# Tuning a Minibinder Against Aspartate Kinase, One Mutant at a Time

The target is aspartate kinase from Desulfobulbaceae, or possibly one domain of it.

Target sequence: MDEHLPPPDDPRIDIGGIKFSPELVQYTCRQVSSADRSLSELLRQMAERRINLSFYCSGRDGELSRGTFCVAAADAVQVDRIFDGLSPDEAGANGQPWTGRVERITRIGTLTIFPHRRSPTLLGRVVASLAEAGIPIHSLCTSISALSVNIDFPLLDEAVAILGAVVDLPEHHSPFRPEFSITQIKR

Starting binder: SEEVSITIREEEVEDDDGDLIEAPIVMIVADKDVSNDTLMRVFQWLEDRFPDAPNVLVQLFRR

In silico complex, binder last:
């Protein structure tokens, strides 16, 4: 009786392309109350300073709100200053800007697969492939049109090579690193 | 201590044709210490839960 089968020989999944970002910084804002508007205020101030988001995903679980976004590494100093002006969560829960924590991860790369098939099969294959290679996933978000995964920037080329075993690219497509090729998922 | 929480909600989203559709949104919050093996199991659970649901959207946050 053979309890250890070889890896599945499932057909590779057709996709339109893969993009990956330049070097980014990821910020995760965790809030304990849905009445807390600190993420909205942060995003408003970033827009005033013309700081582009290369990734944005926000979610709500009852009264809790969370947001993860990425900016170009060159913009991270300005984002840090905006957080300082919002009385960061180390000032205690005085209530207005933050009731949770802000976490920051440098040297992030966003890997984006498009078009997304809008089902968990592609996503499950991507996560399994990255996990088997020991590539940590820092955040992930899907939209109707795309799947985006944030990993360590130095591992982007390896991740693309690994995904080549589970997806089929169009004949003339090659992955590339345009300075502005980003996925913004606004919610 | 090191936990994964999963929340499923329905939201109206705009599809590629501009039509509003209702889609389940699966929000996964995992501690930073959650292993890749645990994440694989969570996404396998997701596949089993939504085997033919072409509009499932997923969010993964780490804390």
């Amino acid at each position: 009786m053979d309890e250890h089968l070889p890896p599945p020989d499932d057909p590779r999944i057709d996709i339109g392309g893969i993009k990956f970002s330049p070097e980014l910084v990821q910020y995760t804002c965790r809030q304990v109350s849905s009445a807390d508007r600190s993420l909205s205020e942060l995003l408003r101030q970033m827009a005033e300073r013309r700081i582009n988001l290369s990734f944005y995903c926000s979610g709500r679980d009852g009264e809790l709100s969370r947001g993860t976004f990425c900016v170009a590494a060159a913009d991270a100093v300005q984002v840090d200053r905006i957080f300082d002006g919002l009385s960061p969560d180390e000032a205690g829960a005085n209530g207005q800007p933050w009731t949770g924590r802000v976490e920051r991860i440098t040297r992030i790369g966003t890997l984006t697969i498009f078009p997304h098939r809008r089902s968990p099969t592609l996503l499950g294959r991507v996560v399994a492939s990255l996990a088997e290679a020991g590539i940590p996933i820092h955040s992930l978000c899907t939209s109707i049109s795309a799947l985006s995964v944030n990993i360590d920037f130095p591992l982007l080329d390896e991740a693309v090579a690994i995904l080549g075993a589970v997806v089929d690219l169009p004949e003339h497509h090659s992955p590339f690193r345009p300075e502005f090729s980003i996925t913004q998922i606004k919610r | 201590s090191e936990e994964v929480s999963i929340t499923i909600r329905e939201e109206e989203v705009e599809d590629d044709d501009g039509d509003l559709i209702e889609a389940p949104i699966v929000m996964i919050v995992a501690d930073k210490d959650v292993s890749n093996d645990t994440l694989m199991r969570v996404f396998q659970w997701l596949e089993d839960r939504f085997p033919d649901a072409p509009n499932v959207l997923v969010q993964l946050f780490r804390r």

Every structure here is modelled, and whether a change strengthens, weakens or preserves binding is likewise judged by computation, not measured.

## Strand 1 and the loop before strand 3

The first mutant carries two substitutions: E14K, in the binder's first strand, and N55Q, in the loop leading into its third strand. The binder bearing them is predicted to engage the target less tightly than the current lead, which at this point is the starting design. Residue 14 only grazes the target's I144, whether it is glutamate or lysine. At 55, asparagine's backbone hydrogen-bonds with the backbone of the target's R118; glutamine gives that up and lies against I144 instead. The binder's T7 also loses its hydrogen bond to the target's D61, while N36 gains one to the backbone of I135. The lost hydrogen bonds may outweigh the gains, but the two substitutions cannot be separated here. The starting design remains the lead.

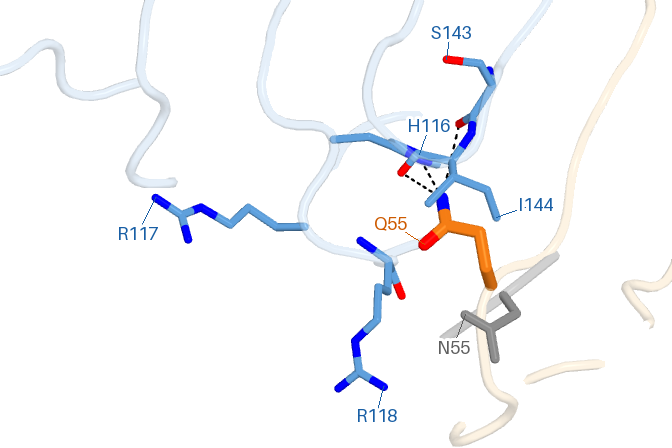
Close-up of N55Q near the target's H116, R117, R118, S143 and I144, with the old side chain in gray, the new one in orange and the target's residues in blue. Only one of the repeated predictions is pictured each time, with dashes for its possible hydrogen bonds; the text follows the consensus of the predictions, so the two can differ.

## The helix face and its neighboring strands

The next mutant has one substitution, E47Y, on the binder's helix. Within the binding region, E47Y is predicted to disfavor binding to the target. Glutamate 47 rests against the target's P120 and T121, and tyrosine rests against the same pair. Tyrosine is bulkier and lacks glutamate's charge, but the listed contacts do not show why this should cost anything. The lead is unchanged.

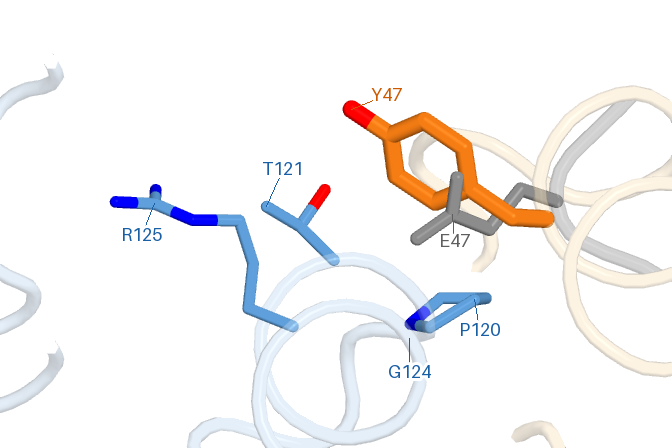
Close-up of E47Y near the target's P120, T121, G124 and R125.

Three substitutions come together in the following mutant: V29I in strand 2, N36S on the helix and L60A in strand 3. Our calculations indicate that this combination strongly disfavors complex formation with the target. In the current lead, V29 lies against the target's R66, N36 against A131, and L60 against L140, where it also forms a backbone-to-backbone hydrogen bond. The mutant's placement on the target is too uncertain for its new contacts to be read. Trimming leucine to alanine removes nonpolar bulk beside L140, which may contribute, but no single substitution can be blamed. The starting design still leads.

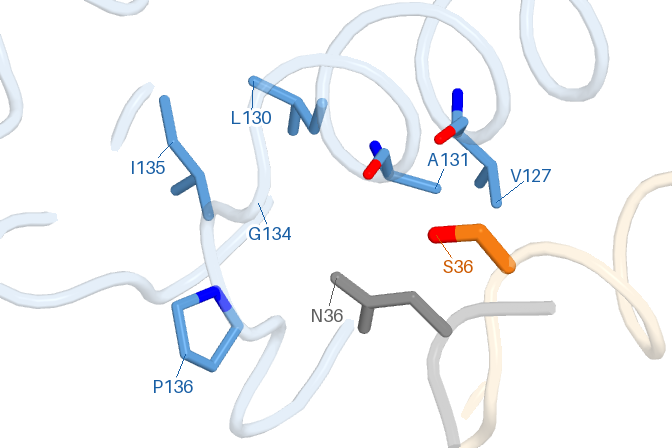
N36S, with the mutant laid onto the earlier design's pose, near the target's V127, L130, A131, G134, I135 and P136.

## The loop after the helix, and strand 1 again

P51I changes a residue in the loop just after the helix. Note on P51I: predicted binding goes up. Proline 51 makes no lasting contact with the target, while isoleucine lightly meets P120 and T121. A larger nonpolar side chain beside P120 is a plausible benefit, though so light a contact may not be the whole story. P51I is carried forward, and the mutant becomes the current lead.

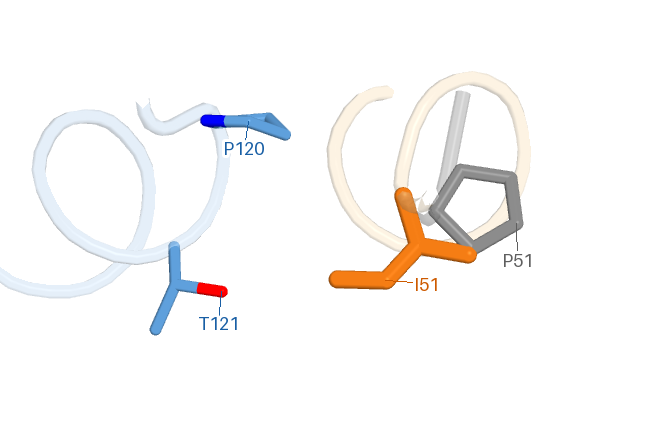
Close-up of P51I near the target's P120 and T121.

The next mutant adds S5K and E14I, both in strand 1, and N55Y, in the loop before strand 3. After these three substitutions, the binder is predicted to hold on to the target more tightly than the current lead does. Serine 5 has no lasting contact, whereas lysine 5 forms a salt bridge with the target's D61. Residue 14 still only skims I144. At 55, asparagine's hydrogen bond to R118 gives way to tyrosine's hydrogen bond to R117, and the ring also lies against I144. The pairing of opposite charges at 5 is the clearest new attraction, but the gain belongs to the set. All three substitutions are kept in the new lead.

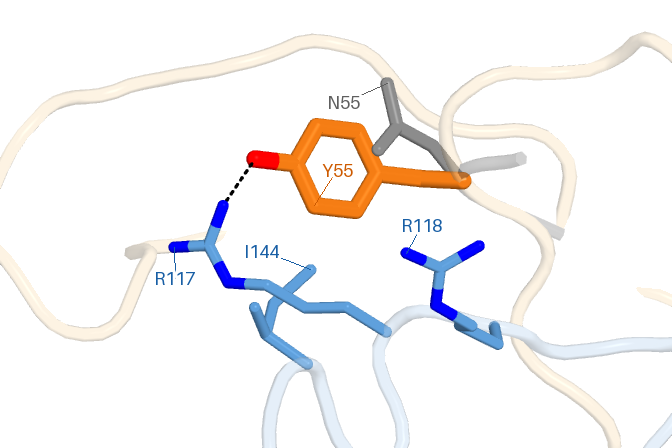
Close-up of N55Y near the target's R117, R118 and I144.

D16E lengthens an acidic side chain in the loop after strand 1. The binder bearing D16E is predicted to engage the target about as tightly as the current lead does. Aspartate 16 lightly touches the target's R117, I144 and S145; glutamate forms a salt bridge with R118 and rests against I144. The charge is the same in both, which may be why so little changes, even with the new salt bridge. The substitution is not carried forward.

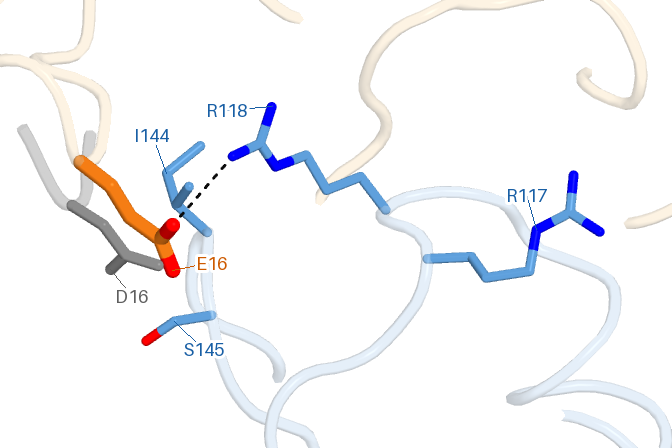
Close-up of D16E near the target's R117, R118, I144 and S145.

## Position 51 and the middle of the helix

I51P puts the original proline back in the loop after the helix. Within the binding region, I51P is predicted to disfavor binding to the target by a large margin. The light contact with P120 and T121 disappears. So do two contacts elsewhere: the hydrogen bond from the binder's R9 to the backbone of the target's R60, and M40's contact with A131. This agrees with the earlier gain from P51I, and losing nonpolar contact beside P120 may be part of the cost. The lead keeps isoleucine.

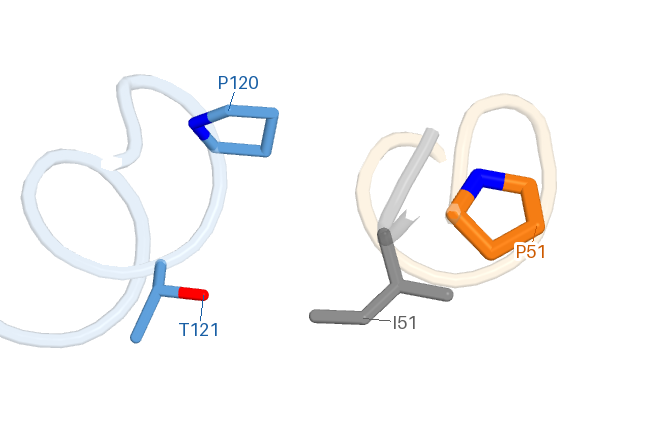
Close-up of I51P near the target's P120 and T121.

The next mutant pairs R9E, in strand 1, with F43I, on the helix. Our calculations indicate that the pair strongly disfavors complex formation with the target. Arginine 9 lies along the target's R60 and hydrogen-bonds to its backbone, despite the two like charges; glutamate 9 hardly reaches it. Phenylalanine 43 covers L123, V127 and L140, while isoleucine meets only L123 and G124. M40 also loses A131, and F61 loses G59. Isoleucine is smaller than phenylalanine and probably fills this nonpolar patch less well, but the share owed to each substitution is unknown. The lead stays in place.

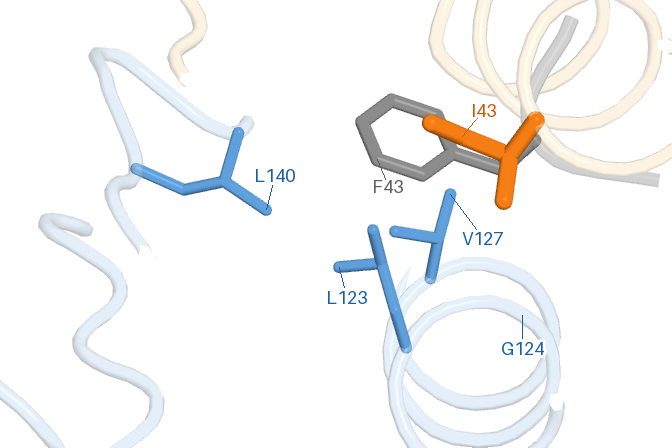
Close-up of F43I near the target's L123, G124, V127 and L140.

Next come D33S, in the loop before the helix, and M40K, on the helix itself. Note on D33S with M40K: predicted binding goes up. Residue 33 has no lasting contact with the target before or after. Methionine 40 lies against the target's A128, A131 and E132; lysine gives up A131 but keeps the other two and forms a salt bridge with E132. That attraction between opposite charges is a likely contributor, although D33S is not tested alone. Both substitutions are carried into the new lead.

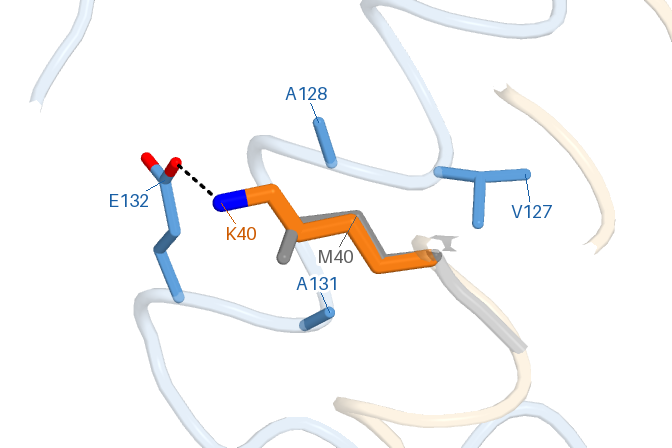
Close-up of M40K near the target's V127, A128, A131 and E132.

## Around position 16, with partners elsewhere

D16E is now placed in the new lead on its own. After D16E, the binder is predicted to hold on to the target about as tightly as the current lead does. Aspartate slightly touches I144; glutamate slightly touches I144 and R118. With the charge unchanged and both contacts faint, a small effect is unsurprising. The lead keeps aspartate.

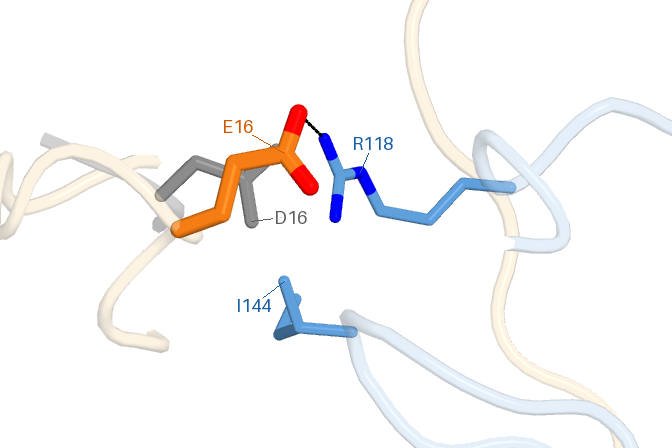
Close-up of D16E near the target's R118 and I144.

Another mutant joins D16E to Q59K, in strand 3. The binder bearing both is predicted to engage the target as tightly as the current lead does. Glutamate 16 lies against I144. Glutamine 59 rests on the target's C57 and hydrogen-bonds to the backbone of S58; lysine keeps both interactions and adds contact with S58's side of the surface. The binder's N36 moves its hydrogen bond from the backbone of I135 to that of A131. Keeping the main contacts at 59 fits the flat result. Neither substitution is adopted.

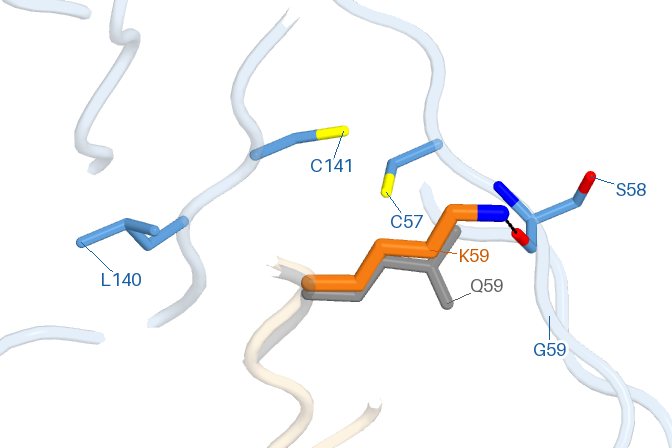
Close-up of Q59K near the target's C57, S58, G59, L140 and C141.

Here D16E is combined with E22M, in strand 2. Within the binder, this pair is predicted to have a neutral influence on binding to the target. Glutamate 16 again rests against I144, and residue 22 has no lasting contact with the target as either glutamate or methionine. A position so removed from the interface offers little for a new side chain to change directly. The lead is unchanged.

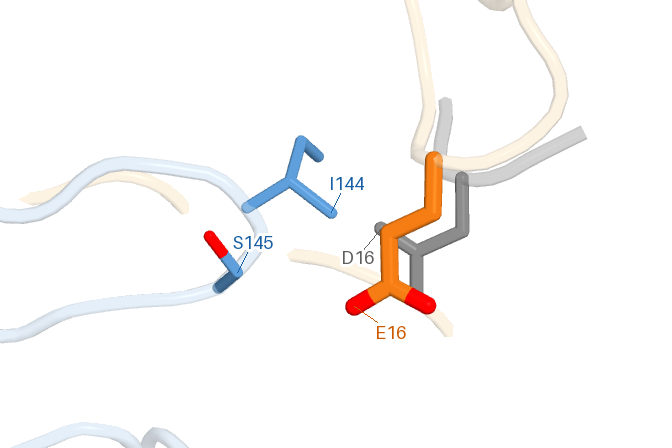
Close-up of D16E near the target's I144 and S145.

The next mutant combines D16E with N36L and E47A, both on the helix. Our calculations indicate that the three together are neutral toward complex formation with the target. Glutamate 16 lies against I144 and S145. Asparagine 36 touches A131 and hydrogen-bonds to the backbone of I135; leucine trades that bond for broader contact with A131, G134, I135 and P136. Glutamate 47 rests on P120 and T121 and hydrogen-bonds to T121, whereas alanine only grazes P120, T121 and G124. Wider nonpolar contact at 36 may offset what is lost at 47, but this mutant cannot prove it. The lead stays as it is.

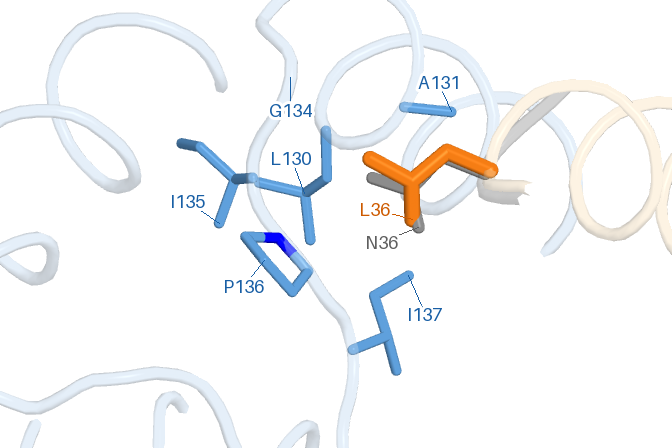
Close-up of N36L near the target's L130, A131, G134, I135, P136 and I137.

## The last strand and the binder's outer edges

F50W, at the end of the helix, is paired with R62H, in strand 3. Note on F50W with R62H: predicted binding goes down. Residue 50 just touches P120 as either aromatic. Histidine 62 keeps arginine's hydrogen bond to the backbone of I137 and its contact with H138, and its own backbone gains a hydrogen bond to R30. Elsewhere, N36 moves its hydrogen bond from the backbone of I135 to that of A131, K40 gains contact with A131, and F43 loses L140. Less nonpolar contact at F43 may matter, but the contacts give no firm explanation. The lead retains F50 and R62.

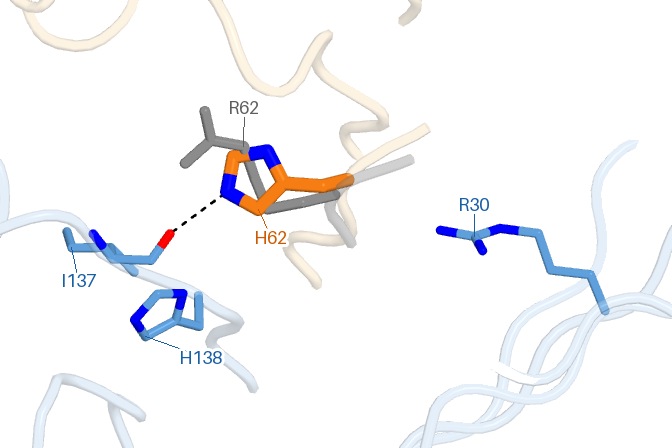
Close-up of R62H near the target's R30, I137 and H138.

Three substitutions meet in the next mutant: K5P in strand 1, Y55F in the loop before strand 3, and V58R in strand 3. After them, the binder is predicted to hold on to the target far more loosely than the current lead does. In the lead, K5 pairs with D61, Y55 lies against I144, and V58 rests on L123 while its backbone hydrogen-bonds with T142. The mutant has no reliable modelled placement, so its replacement contacts are unknown. A charged arginine is probably a poor match for nonpolar L123, but the blame cannot be divided. The lead is unchanged.

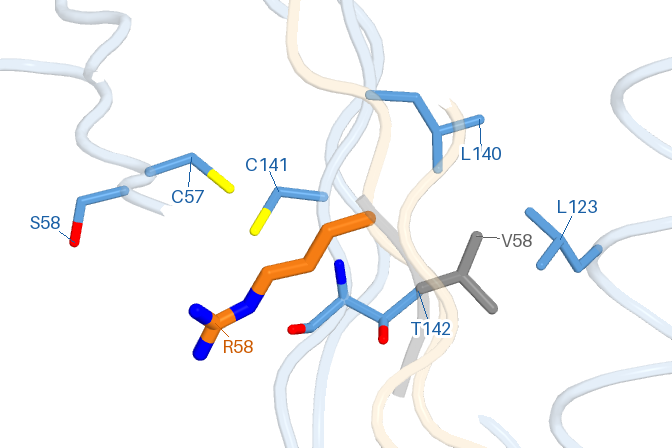
V58R, with the mutant laid onto the earlier design's pose, near the target's C57, S58, L123, L140, C141 and T142.

E2P alters the loose stretch before strand 1. The binder bearing E2P is predicted to engage the target as tightly as the current lead does. Neither glutamate nor proline at this position has lasting contact with the target, which fits the absence of any clear effect. The substitution is not carried forward.

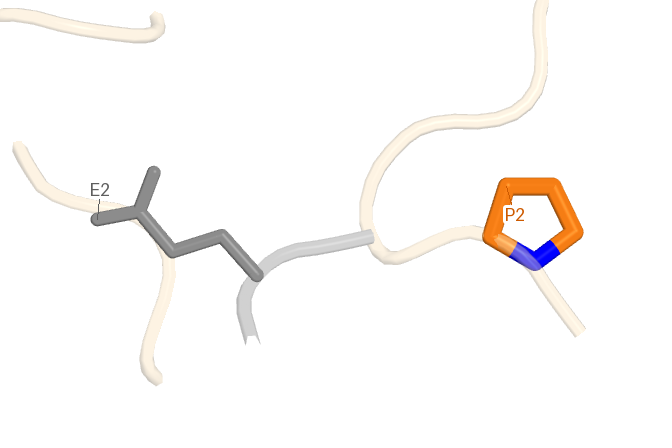
E2P, with the old binder laid onto the new pose; no target residue is close enough to be drawn.

The next mutant combines E47N, on the helix, with F61A, in strand 3. Within the binding region, this pair is predicted to disfavor binding to the target strongly. Asparagine 47 keeps P120 but loses both its contact with T121 and the hydrogen bond there. Phenylalanine 61 spans the target's C57, S58, R66 and T68; alanine only brushes R66. M27 also loses G59 and R60, R9 comes near the like-charged R60, and R63 is no longer near R66. Removing the large aromatic side chain probably costs much contact, though E47N may contribute too. The lead stands.

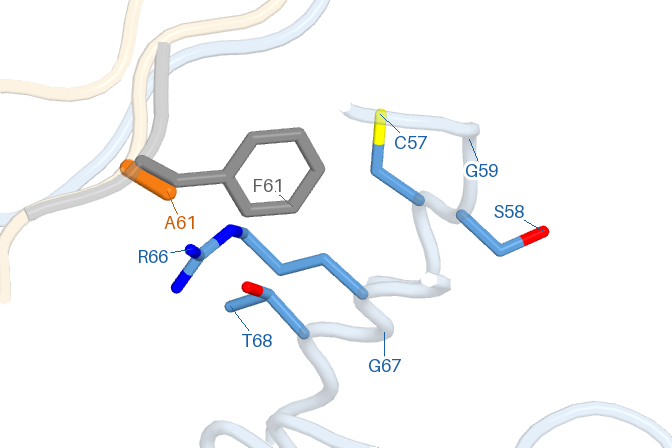
Close-up of F61A near the target's C57, S58, G59, R66, G67 and T68.

## The overall best design

The best design is the lead formed when D33S and M40K joined P51I, S5K, E14I and N55Y. It is predicted to bind far more tightly than the starting design, and its interface is modelled with confidence.

Final binder: SEEVKITIREEEVIDDDGDLIEAPIVMIVADKSVSNDTLKRVFQWLEDRFIDAPYVLVQLFRR

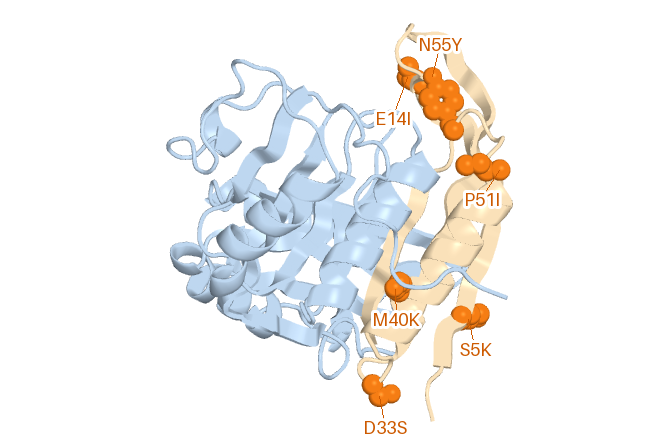
The whole final complex, with the target in pale blue, the binder in pale orange and the side chains that differ from the start shown as orange spheres.

## What this target wants from a binder

The predictions favor a binder that covers the target's nonpolar helix surface, pairs with its neighboring strand and places positive charges opposite its acidic residues. On the binder's helix, F43 serves the first need by covering L123, V127 and L140; a large aromatic looks preferable to isoleucine, although that comparison also includes R9E. At 51, isoleucine is favored over proline, and this is the best-supported lesson because the exchange is tested alone in both directions.

In strand 3, the backbones of V58 and L60 hydrogen-bond with T142 and L140, while their nonpolar side chains meet L123 and L140. F61 spreads over C57, S58, R66 and T68. The predictions favor keeping these side chains nonpolar and, at 61, large, though every test of them includes other changes. Nearby, V13, L57 and Y55 gather around I144. Tyrosine at 55 belongs to a favorable set, whereas glutamine belongs to an unfavorable one.

For charge, lysine suits position 5, opposite D61, and position 40, opposite E132; both arrive in favorable combinations. K32 faces E103 in the same way but is never varied. Some positions look forgiving: 16 accepts aspartate or glutamate, and 2 accepts glutamate or proline. Lysine at 59 and leucine at 36 also appear tolerable, but only in combinations. Position 47 is less clear, since tyrosine alone is unfavorable while alanine passes within a neutral set.

What the predictions advise against is proline at 51, and, with less certainty, shrinking F61 or F43, putting a charge at 58, or replacing R9 with an acid. They also suggest caution about judging a substitution by its new contacts alone: the salt bridge gained by D16E brings no clear predicted benefit.